Engineer: The target is a bacterial glutathione-dependent thiol reductase: MKNTTSVCRIFGIKNCDTMKKARAWLDAHQIAYEFHDYRQDGADTELLSEFARHIDWTLLLNKRGTTWRQLDKTEQDAVTDAQSAIRLMSEKPALIKRPVLVSADGRYHLGFKADDYQQFFSLPA

The starting minibinder is: GINEEDYTPEELEIINDAVDDAIDSWADEHGIEISDDEMDRLRIAILRNLPGSFDAERISAFSTRYLSQ

Computed backbone of the complex, before any changes:
């Protein structure tokens, strides 16, 4: 992913508690970022393929929630590689784990924990 | 609570995702691991206690408050 700004980007779903916590942390530490909402701004296969070059697709795919668990067995069994996972995630954004954080220099982090973000941005504890 | 007959499949996905996320976020904040069965029970409890006609933002806020009682 080419980042044409000097700020990081954070990807997820607007109005979920996990995203609120991550964005509040960034705001509290005065870190500039651009937010990308999978539902409003899109989560096409090009974007997800780029994520999968940096994050193991098995980690990116959210199998814990209702969206995965309500798929019938045939649909679940069809997910066997990055490409099949990417197609399904592009159709059902709730299946994409969040947040995905991308620094201006192209480093990736999946999920939110304050300690991880402190390390990611090289901040003192 | 939520009556599933009042919502489209797409709306139900949004509702369930907001509840799922609130449960996971709450568990993580408190250092608690929850099983899939516990997640299902919490989801059902939250959905039963939600006011009707809700958007995802309100569902997230309600779910977090419910779990914190």
């Amino acid at each position: 992913m080419k980042n044409t700004t000097s700020v990081c980007r954070i990807f997820g779903i607007k109005n979920c508690d996990t995203m609120k916590k991550a964005r509040a942390w960034l705001d509290a530490h005065q870190i500039a970022y651009e937010f990308h909402d999978y539902r409003q701004d899109g989560a096409d296969t090009e974007l997800l393929s780029e994520f999968a070059r940096h994050i193991d697709w098995t980690l990116l795919l959210n199998k814990r929630g209702t969206t995965w668990r309500q798929l019938d067995k045939t649909e679940q069994d069809a997910v066997t590689d990055a490409q099949s996972a990417i197609r399904l995630m592009s159709e059902k954004p709730a299946l994409i784990k969040r947040p995905v954080l991308v620094s201006a220099d192209g480093r990736y982090h999946l999920g939110f924990k304050a300690d991880d973000y402190q390390q990611f941005f090289s901040l003192p504890a | 609570g939520i009556n599933e007959e009042d919502y489209t499949p797409e709306e139900l996905e949004i509702i369930n995702d907001a509840v799922d996320d609130a449960i996971d976020s709450w568990a993580d904040e408190h250092g608690i691991e929850i099983s899939d069965d516990e997640m299902d029970r919490l989801r059902i409890a939250i959905l039963r206690n939600l006011p009707g006609s809700f958007d995802a933002e309100r569902i997230s806020a309600f779910s977090t408050r419910y779990l914190s009682q």

Where do they meet?

Analyst: The binder's first helix lies across target Cys16, Asp17, Thr18 and Thr66, its acidic side chains pairing with target Lys21, Arg39, Arg64 and Arg98. Helix 2 reaches target Arg64 and Arg69, and helix 3 meets target Asn15 and Asp17. All structures and outcomes here are computed predictions, plausible but untested.

Engineer: The first trial changes binder aspartate 21 to serine, aspartate 36 to tyrosine and methionine 39 to phenylalanine. Asp21 contacts target Cys16, Asp17, Thr18 and Arg98; the others touch target Arg64. What happens?

Analyst: Affinity is expected to fall. Ser21 keeps target Cys16 and Asp17 but loses Thr18 and the Arg98 salt bridge, which may contribute.

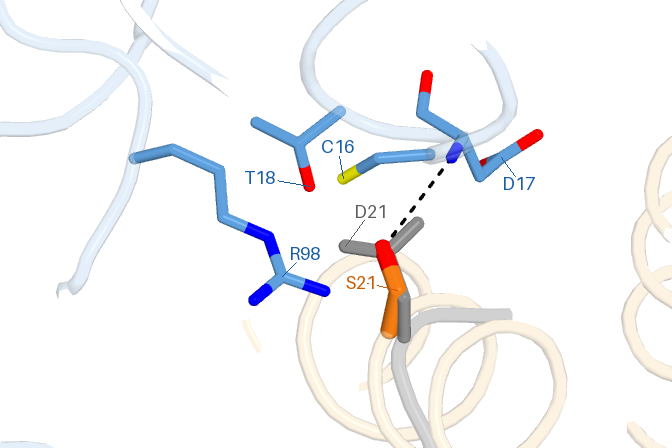
Aspartate 21 to serine, old side chain gray and new orange, with target Cys16, Asp17, Thr18 and Arg98 in blue. The close-ups each come from a single predicted structure, whose polar contacts are dashed; the text goes by what most predictions agree on, which may be fewer bonds.

Engineer: And aspartate 36 to tyrosine alone, replacing a salt bridge to target Arg64?

Analyst: Predicted affinity is about unchanged. Tyr36 rests against target Arg69, perhaps offsetting the lost bridge. The starting design remains the template for further mutations.

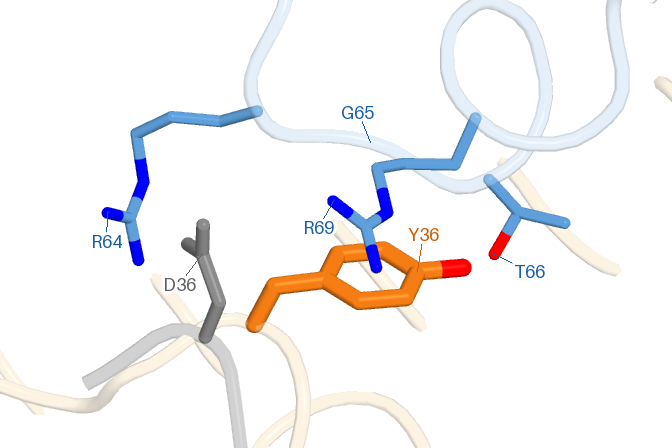
Aspartate 36 to tyrosine, near target Arg64 and Arg69.

Engineer: Next come aspartate 21 to tyrosine, methionine 39 to aspartate and aspartate 40 to tyrosine. The originals contact target Arg98, Arg64 and Arg69, respectively.

Analyst: This is expected to reduce affinity greatly, and no reliable binding arrangement emerges. Removing two salt bridges may be responsible.

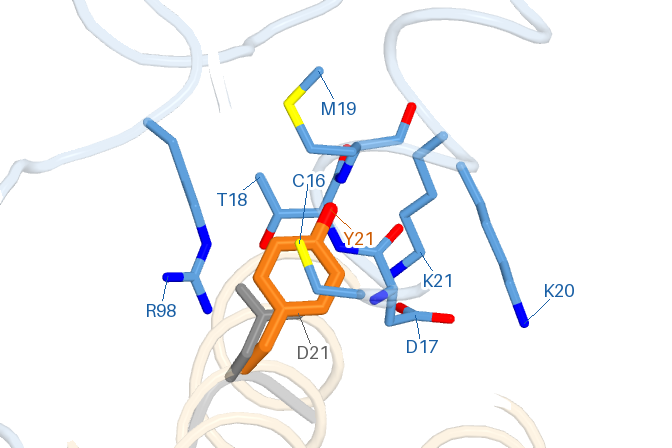
Aspartate 21 to tyrosine, overlaid on the template's pose near target Cys16, Thr18 and Arg98.

Engineer: What about aspartate 21 to tyrosine with aspartate 20 to histidine and serine 25 to leucine? Binder Asp20 hydrogen-bonds to target Thr66, and Ser25 to target Asp17 and Lys21.

Analyst: Again, a steep drop in affinity is expected. The binder's placement is uncertain, possibly because three bulkier residues disrupt helix 1's polar contacts.

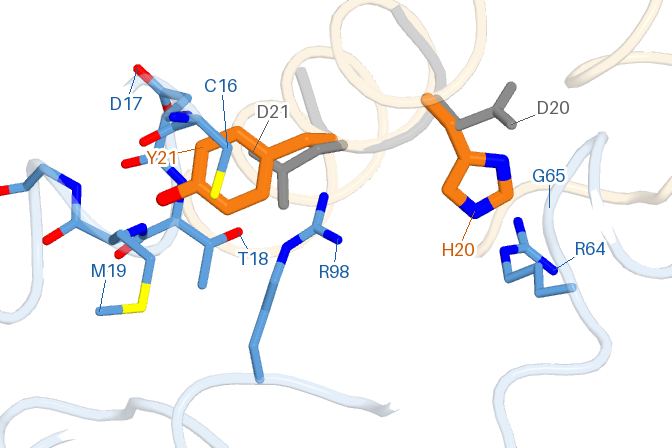
Aspartate 21 to tyrosine and aspartate 20 to histidine, overlaid on the template's pose near target Cys16, Gly65 and Arg98.

Engineer: In helix 3, how does threonine 64 to arginine fare? The threonine hydrogen-bonds to target Asp17.

Analyst: Affinity is expected to hold steady, so the template stays. The arginine forms a salt bridge with target Asp17 but approaches target Lys20, so attraction and repulsion may cancel.

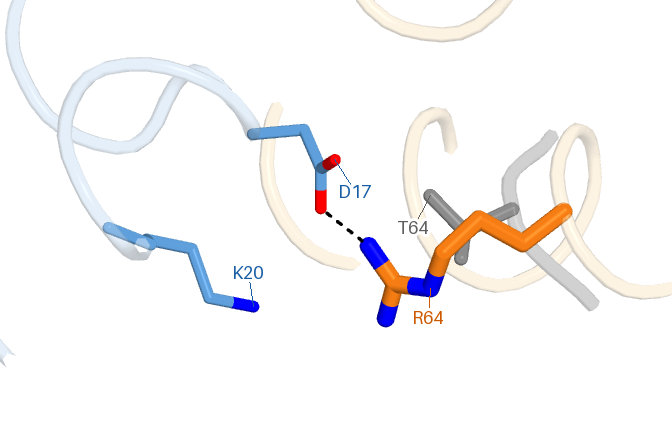
Threonine 64 to arginine, beside target Asp17 and Lys20.

Engineer: Now binder aspartate 17 to leucine, arginine 43 to serine and serine 60 to tyrosine. The aspartate pairs with target Arg39 and Arg98, the arginine bonds to target Thr66, and the serine to target Asp17's backbone.

Analyst: Together they are expected to reduce affinity. Leu17 touches target Ile13, Cys16 and Ala94, and the other two find new hydrogen bonds, apparently too little to replace the lost contacts.

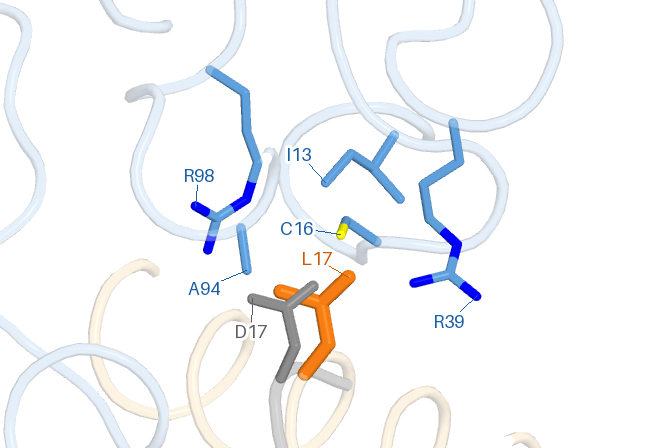
Binder aspartate 17 to leucine, among target Ile13, Cys16, Arg39, Ala94 and Arg98.

Engineer: And binder aspartate 17 to glycine, aspartate 21 to asparagine and aspartate 28 to asparagine? The first two share target Arg98; the third has no consistent partner.

Analyst: Predicted affinity falls sharply, with no dependable pose. Three negative charges disappear opposite a basic site, and glycine may loosen the helix.

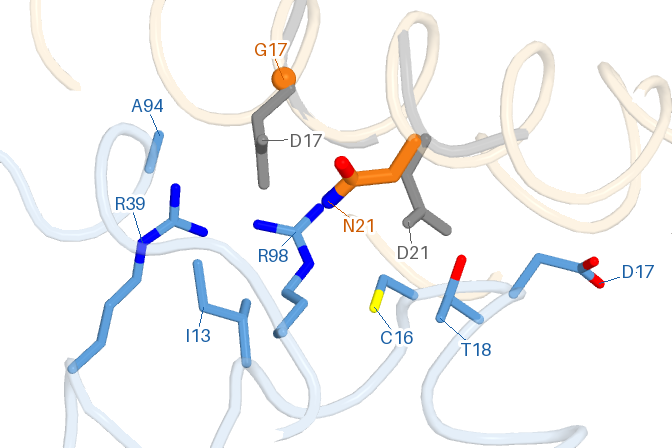
Binder aspartate 21 to asparagine and aspartate 17 to glycine, overlaid on the template's pose near target Arg39 and Arg98.

Engineer: What does serine 60 to leucine do alone, replacing that backbone bond to target Asp17?

Analyst: It is expected to reduce affinity. Leu60 lies against target Cys16, Asp17 and Lys20, but binder Asp21 loses its hydrogen bonds to target Thr18, suggesting that the leucine disturbs it.

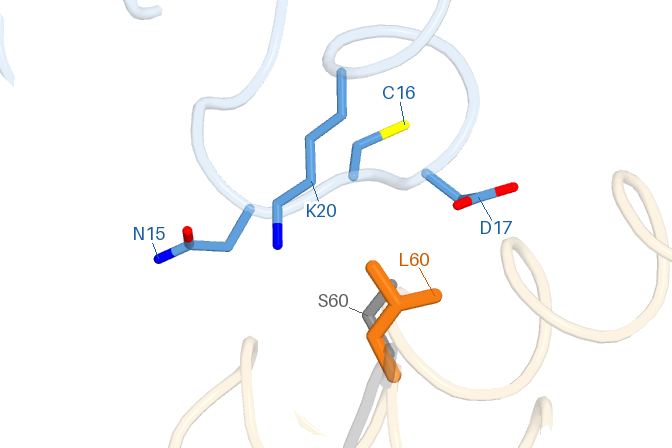
Serine 60 to leucine, beside target Asn15, Cys16, Asp17 and Lys20.

Engineer: Another trial combines serine 25 to asparagine, glutamate 57 to leucine and serine 60 to asparagine. Both serines bond to target Asp17, and the glutamate touches target Asn15.

Analyst: A large loss of affinity is predicted. Asn25 trades target Lys21 for Thr18, Leu57 meets target Lys20, and Asn60 touches target Asp17 without a hydrogen bond. The rearranged network probably fits less well.

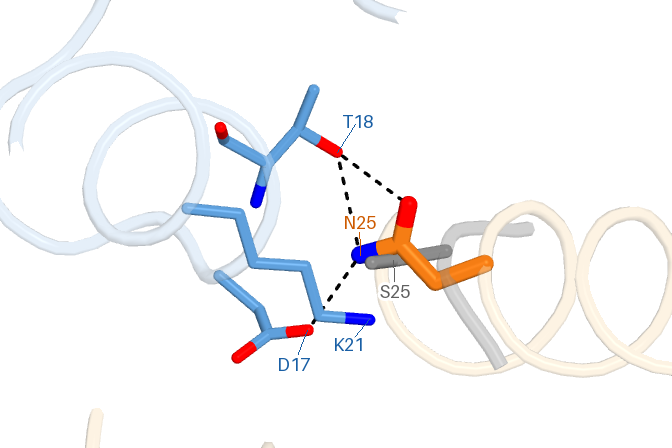
Serine 25 to asparagine, near target Asp17, Thr18 and Lys21.

Engineer: What about aspartate 21 to tyrosine by itself, at the contact with target Thr18 and Arg98?

Analyst: That alone is expected to reduce affinity severely. Tyr21 touches target Cys16 and bonds to Arg98's backbone, but the salt bridge and the bonds to target Asp17 and Thr18 vanish. The ring seems too large here.

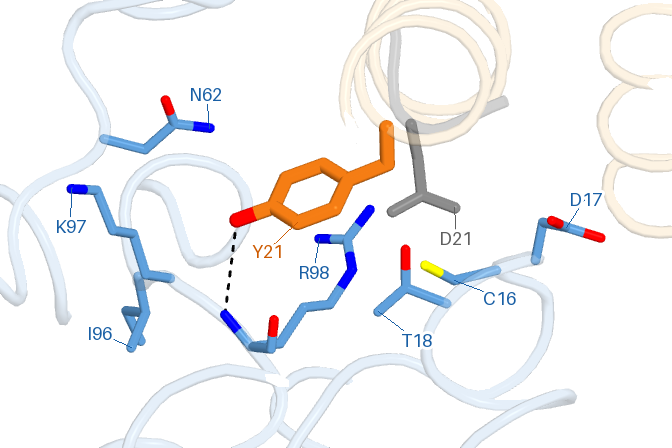
Aspartate 21 to tyrosine, among target Cys16, Asp17, Thr18 and Arg98.

Engineer: Next are aspartate 21 to serine, aspartate 24 to asparagine and serine 60 to leucine. Binder Asp24 pairs with target Arg64; the others bond to target Asp17's backbone.

Analyst: This set is expected to enhance affinity and becomes the template. Ser21 keeps its backbone bond, Asn24 hydrogen-bonds to target Arg64's backbone and side chain, and Leu60 covers target Asn15, Cys16, Asp17 and Lys20. Leucine alone is unfavorable, so the smaller Ser21 may accommodate it, though Asn24's share cannot be separated.

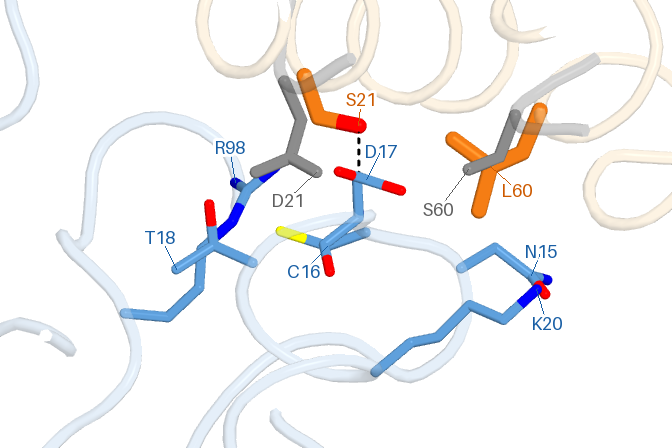
Aspartate 21 to serine and serine 60 to leucine, around target Cys16 and Asp17.

Engineer: From there, what of aspartate 20 to proline, arginine 43 to lysine and leucine 60 to arginine? The first two bond to target Thr66, and the leucine's patch includes target Lys20.

Analyst: Much lower affinity is expected, and the model cannot place the binder reliably. Proline may distort helix 1, while arginine could repel target Lys20.

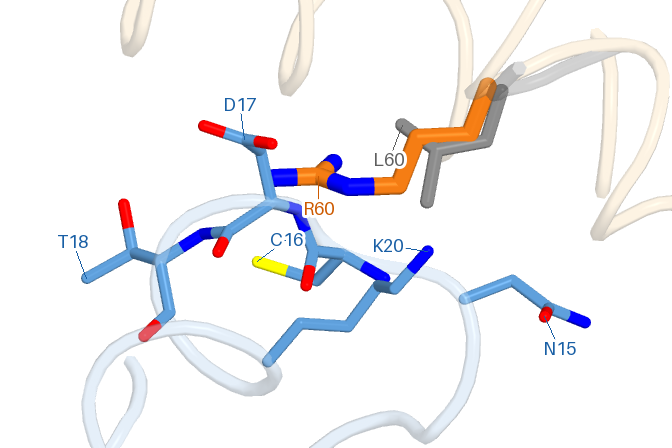
Leucine 60 to arginine, overlaid on the template's pose near target Asp17 and Lys20.

Engineer: And isoleucine 14 to glutamine, methionine 39 to aspartate and leucine 60 to tyrosine? These currently touch target Arg39, Arg69 and that same patch, respectively.

Analyst: They are expected to reduce affinity markedly. Without a trustworthy pose the cause is unclear, though all three make nonpolar contact residues more polar.

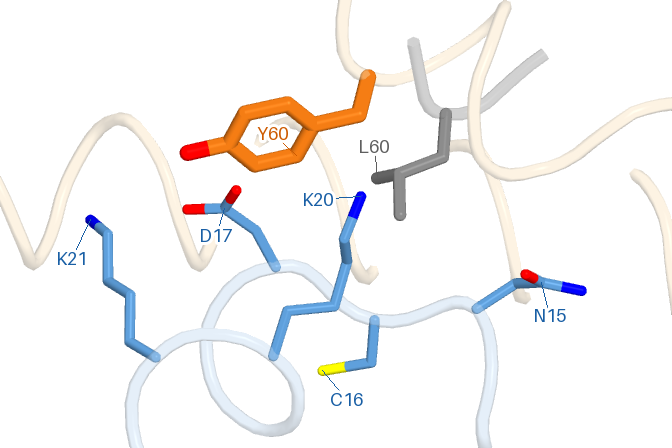
Leucine 60 to tyrosine, overlaid on the template's pose near target Cys16, Asp17 and Lys20.

Engineer: How about glutamate 29 to aspartate, aspartate 36 to tyrosine and methionine 39 to phenylalanine? The glutamate pairs with target Lys21; the others now lean on target Arg69.

Analyst: Enhanced affinity is expected, and all three join the template. Asp29 keeps the salt bridge, Tyr36 rests on target Arg69, and Phe39 only grazes target Arg64 and Thr66. These contacts do not clearly explain the gain.

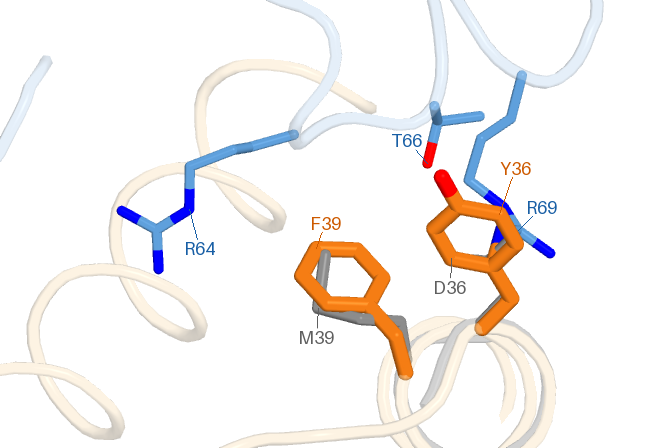
Methionine 39 to phenylalanine and aspartate 36 to tyrosine, near target Arg64, Thr66 and Arg69.

Engineer: What follows from phenylalanine 54 to alanine, at a binder loop position with no persistent target contact?

Analyst: The mutation is expected to enhance affinity and is carried forward. Ala54 has no regular partner either, so the interface offers no explanation.

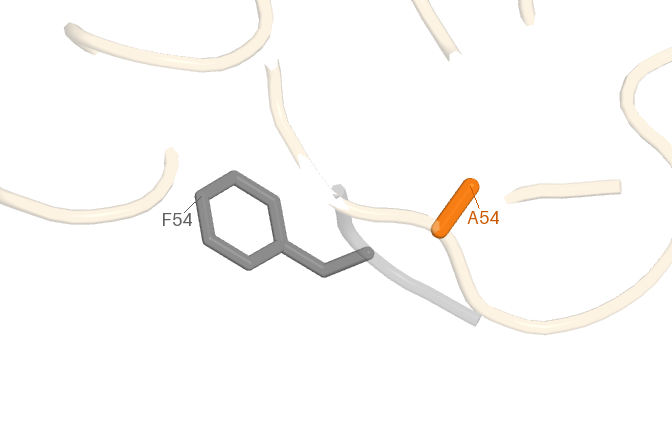
Phenylalanine 54 to alanine, with no target residue close enough to draw.

Engineer: Then serine 25 to valine, phenylalanine 39 to glutamine and glutamate 57 to tyrosine? In this template, Ser25 bonds to target Asp17 and Lys21, Phe39 touches target Arg69, and Glu57 brushes target Asn15.

Analyst: Affinity is expected to drop substantially. The binder shifts, none of the new residues holds a contact, and binder Ser21 and Asn24 each lose a hydrogen bond. Removing Ser25's hydroxyl may help unseat helix 1.

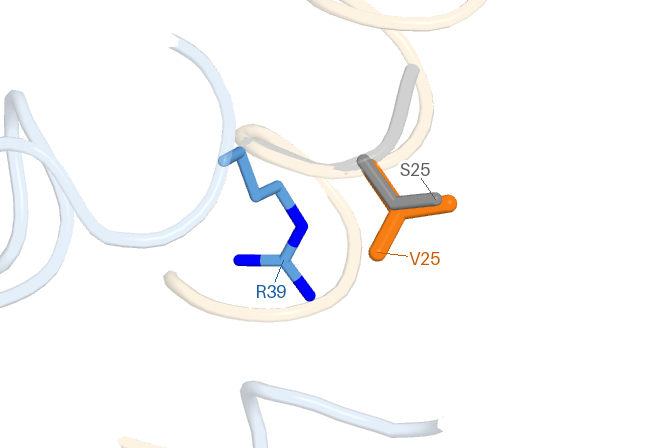
Serine 25 to valine, with the old binder overlaid on the new pose and target Arg39 shown.

Engineer: Which design is best overall?

Analyst: The template carrying Ser21, Asn24, Asp29, Tyr36, Phe39, Ala54 and Leu60, with far higher predicted affinity than the start: GINEEDYTPEELEIINDAVDSAINSWADDHGIEISYDEFDRLRIAILRNLPGSADAERILAFSTRYLSQ

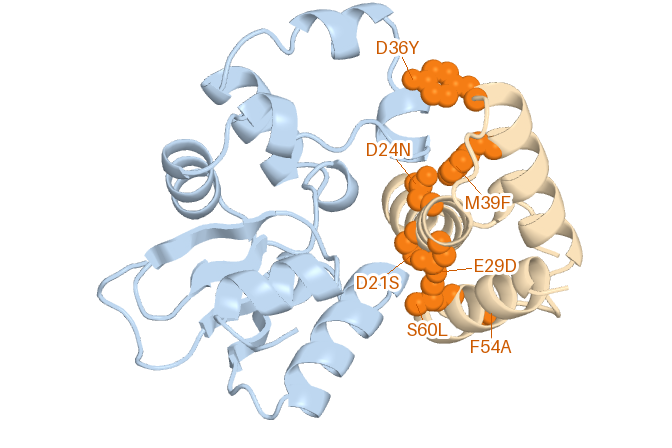
The final complex, target pale blue and binder pale orange, with side chains that differ from the start as orange spheres.

Engineer: What does this target want from a binder?

Analyst: The predictions favor an acidic, polar first helix. Binder Glu13 and Asp17 pair with target Arg39, that aspartate also with Arg98, binder Asp28 with target Arg64, and binder Asp29 with target Lys21. Hydrogen bonds link binder Asp20 and Arg43 to target Thr66, and binder Ser25 to target Asp17 and Lys21.

They also favor a combination on the binder: small Ser21 and nonpolar Leu60 around target Cys16, with Asn24's amide at target Arg64. Aromatic residues at binder positions 36 and 39 fit beside target Arg69, though neither is shown to help alone.

They disfavor tyrosine at binder position 21, and Leu60 without its accompanying mutations. Sets that remove binder Asp17, Asp20 or Ser25, or put aspartate at position 39, also lower predicted affinity, although those changes are never isolated.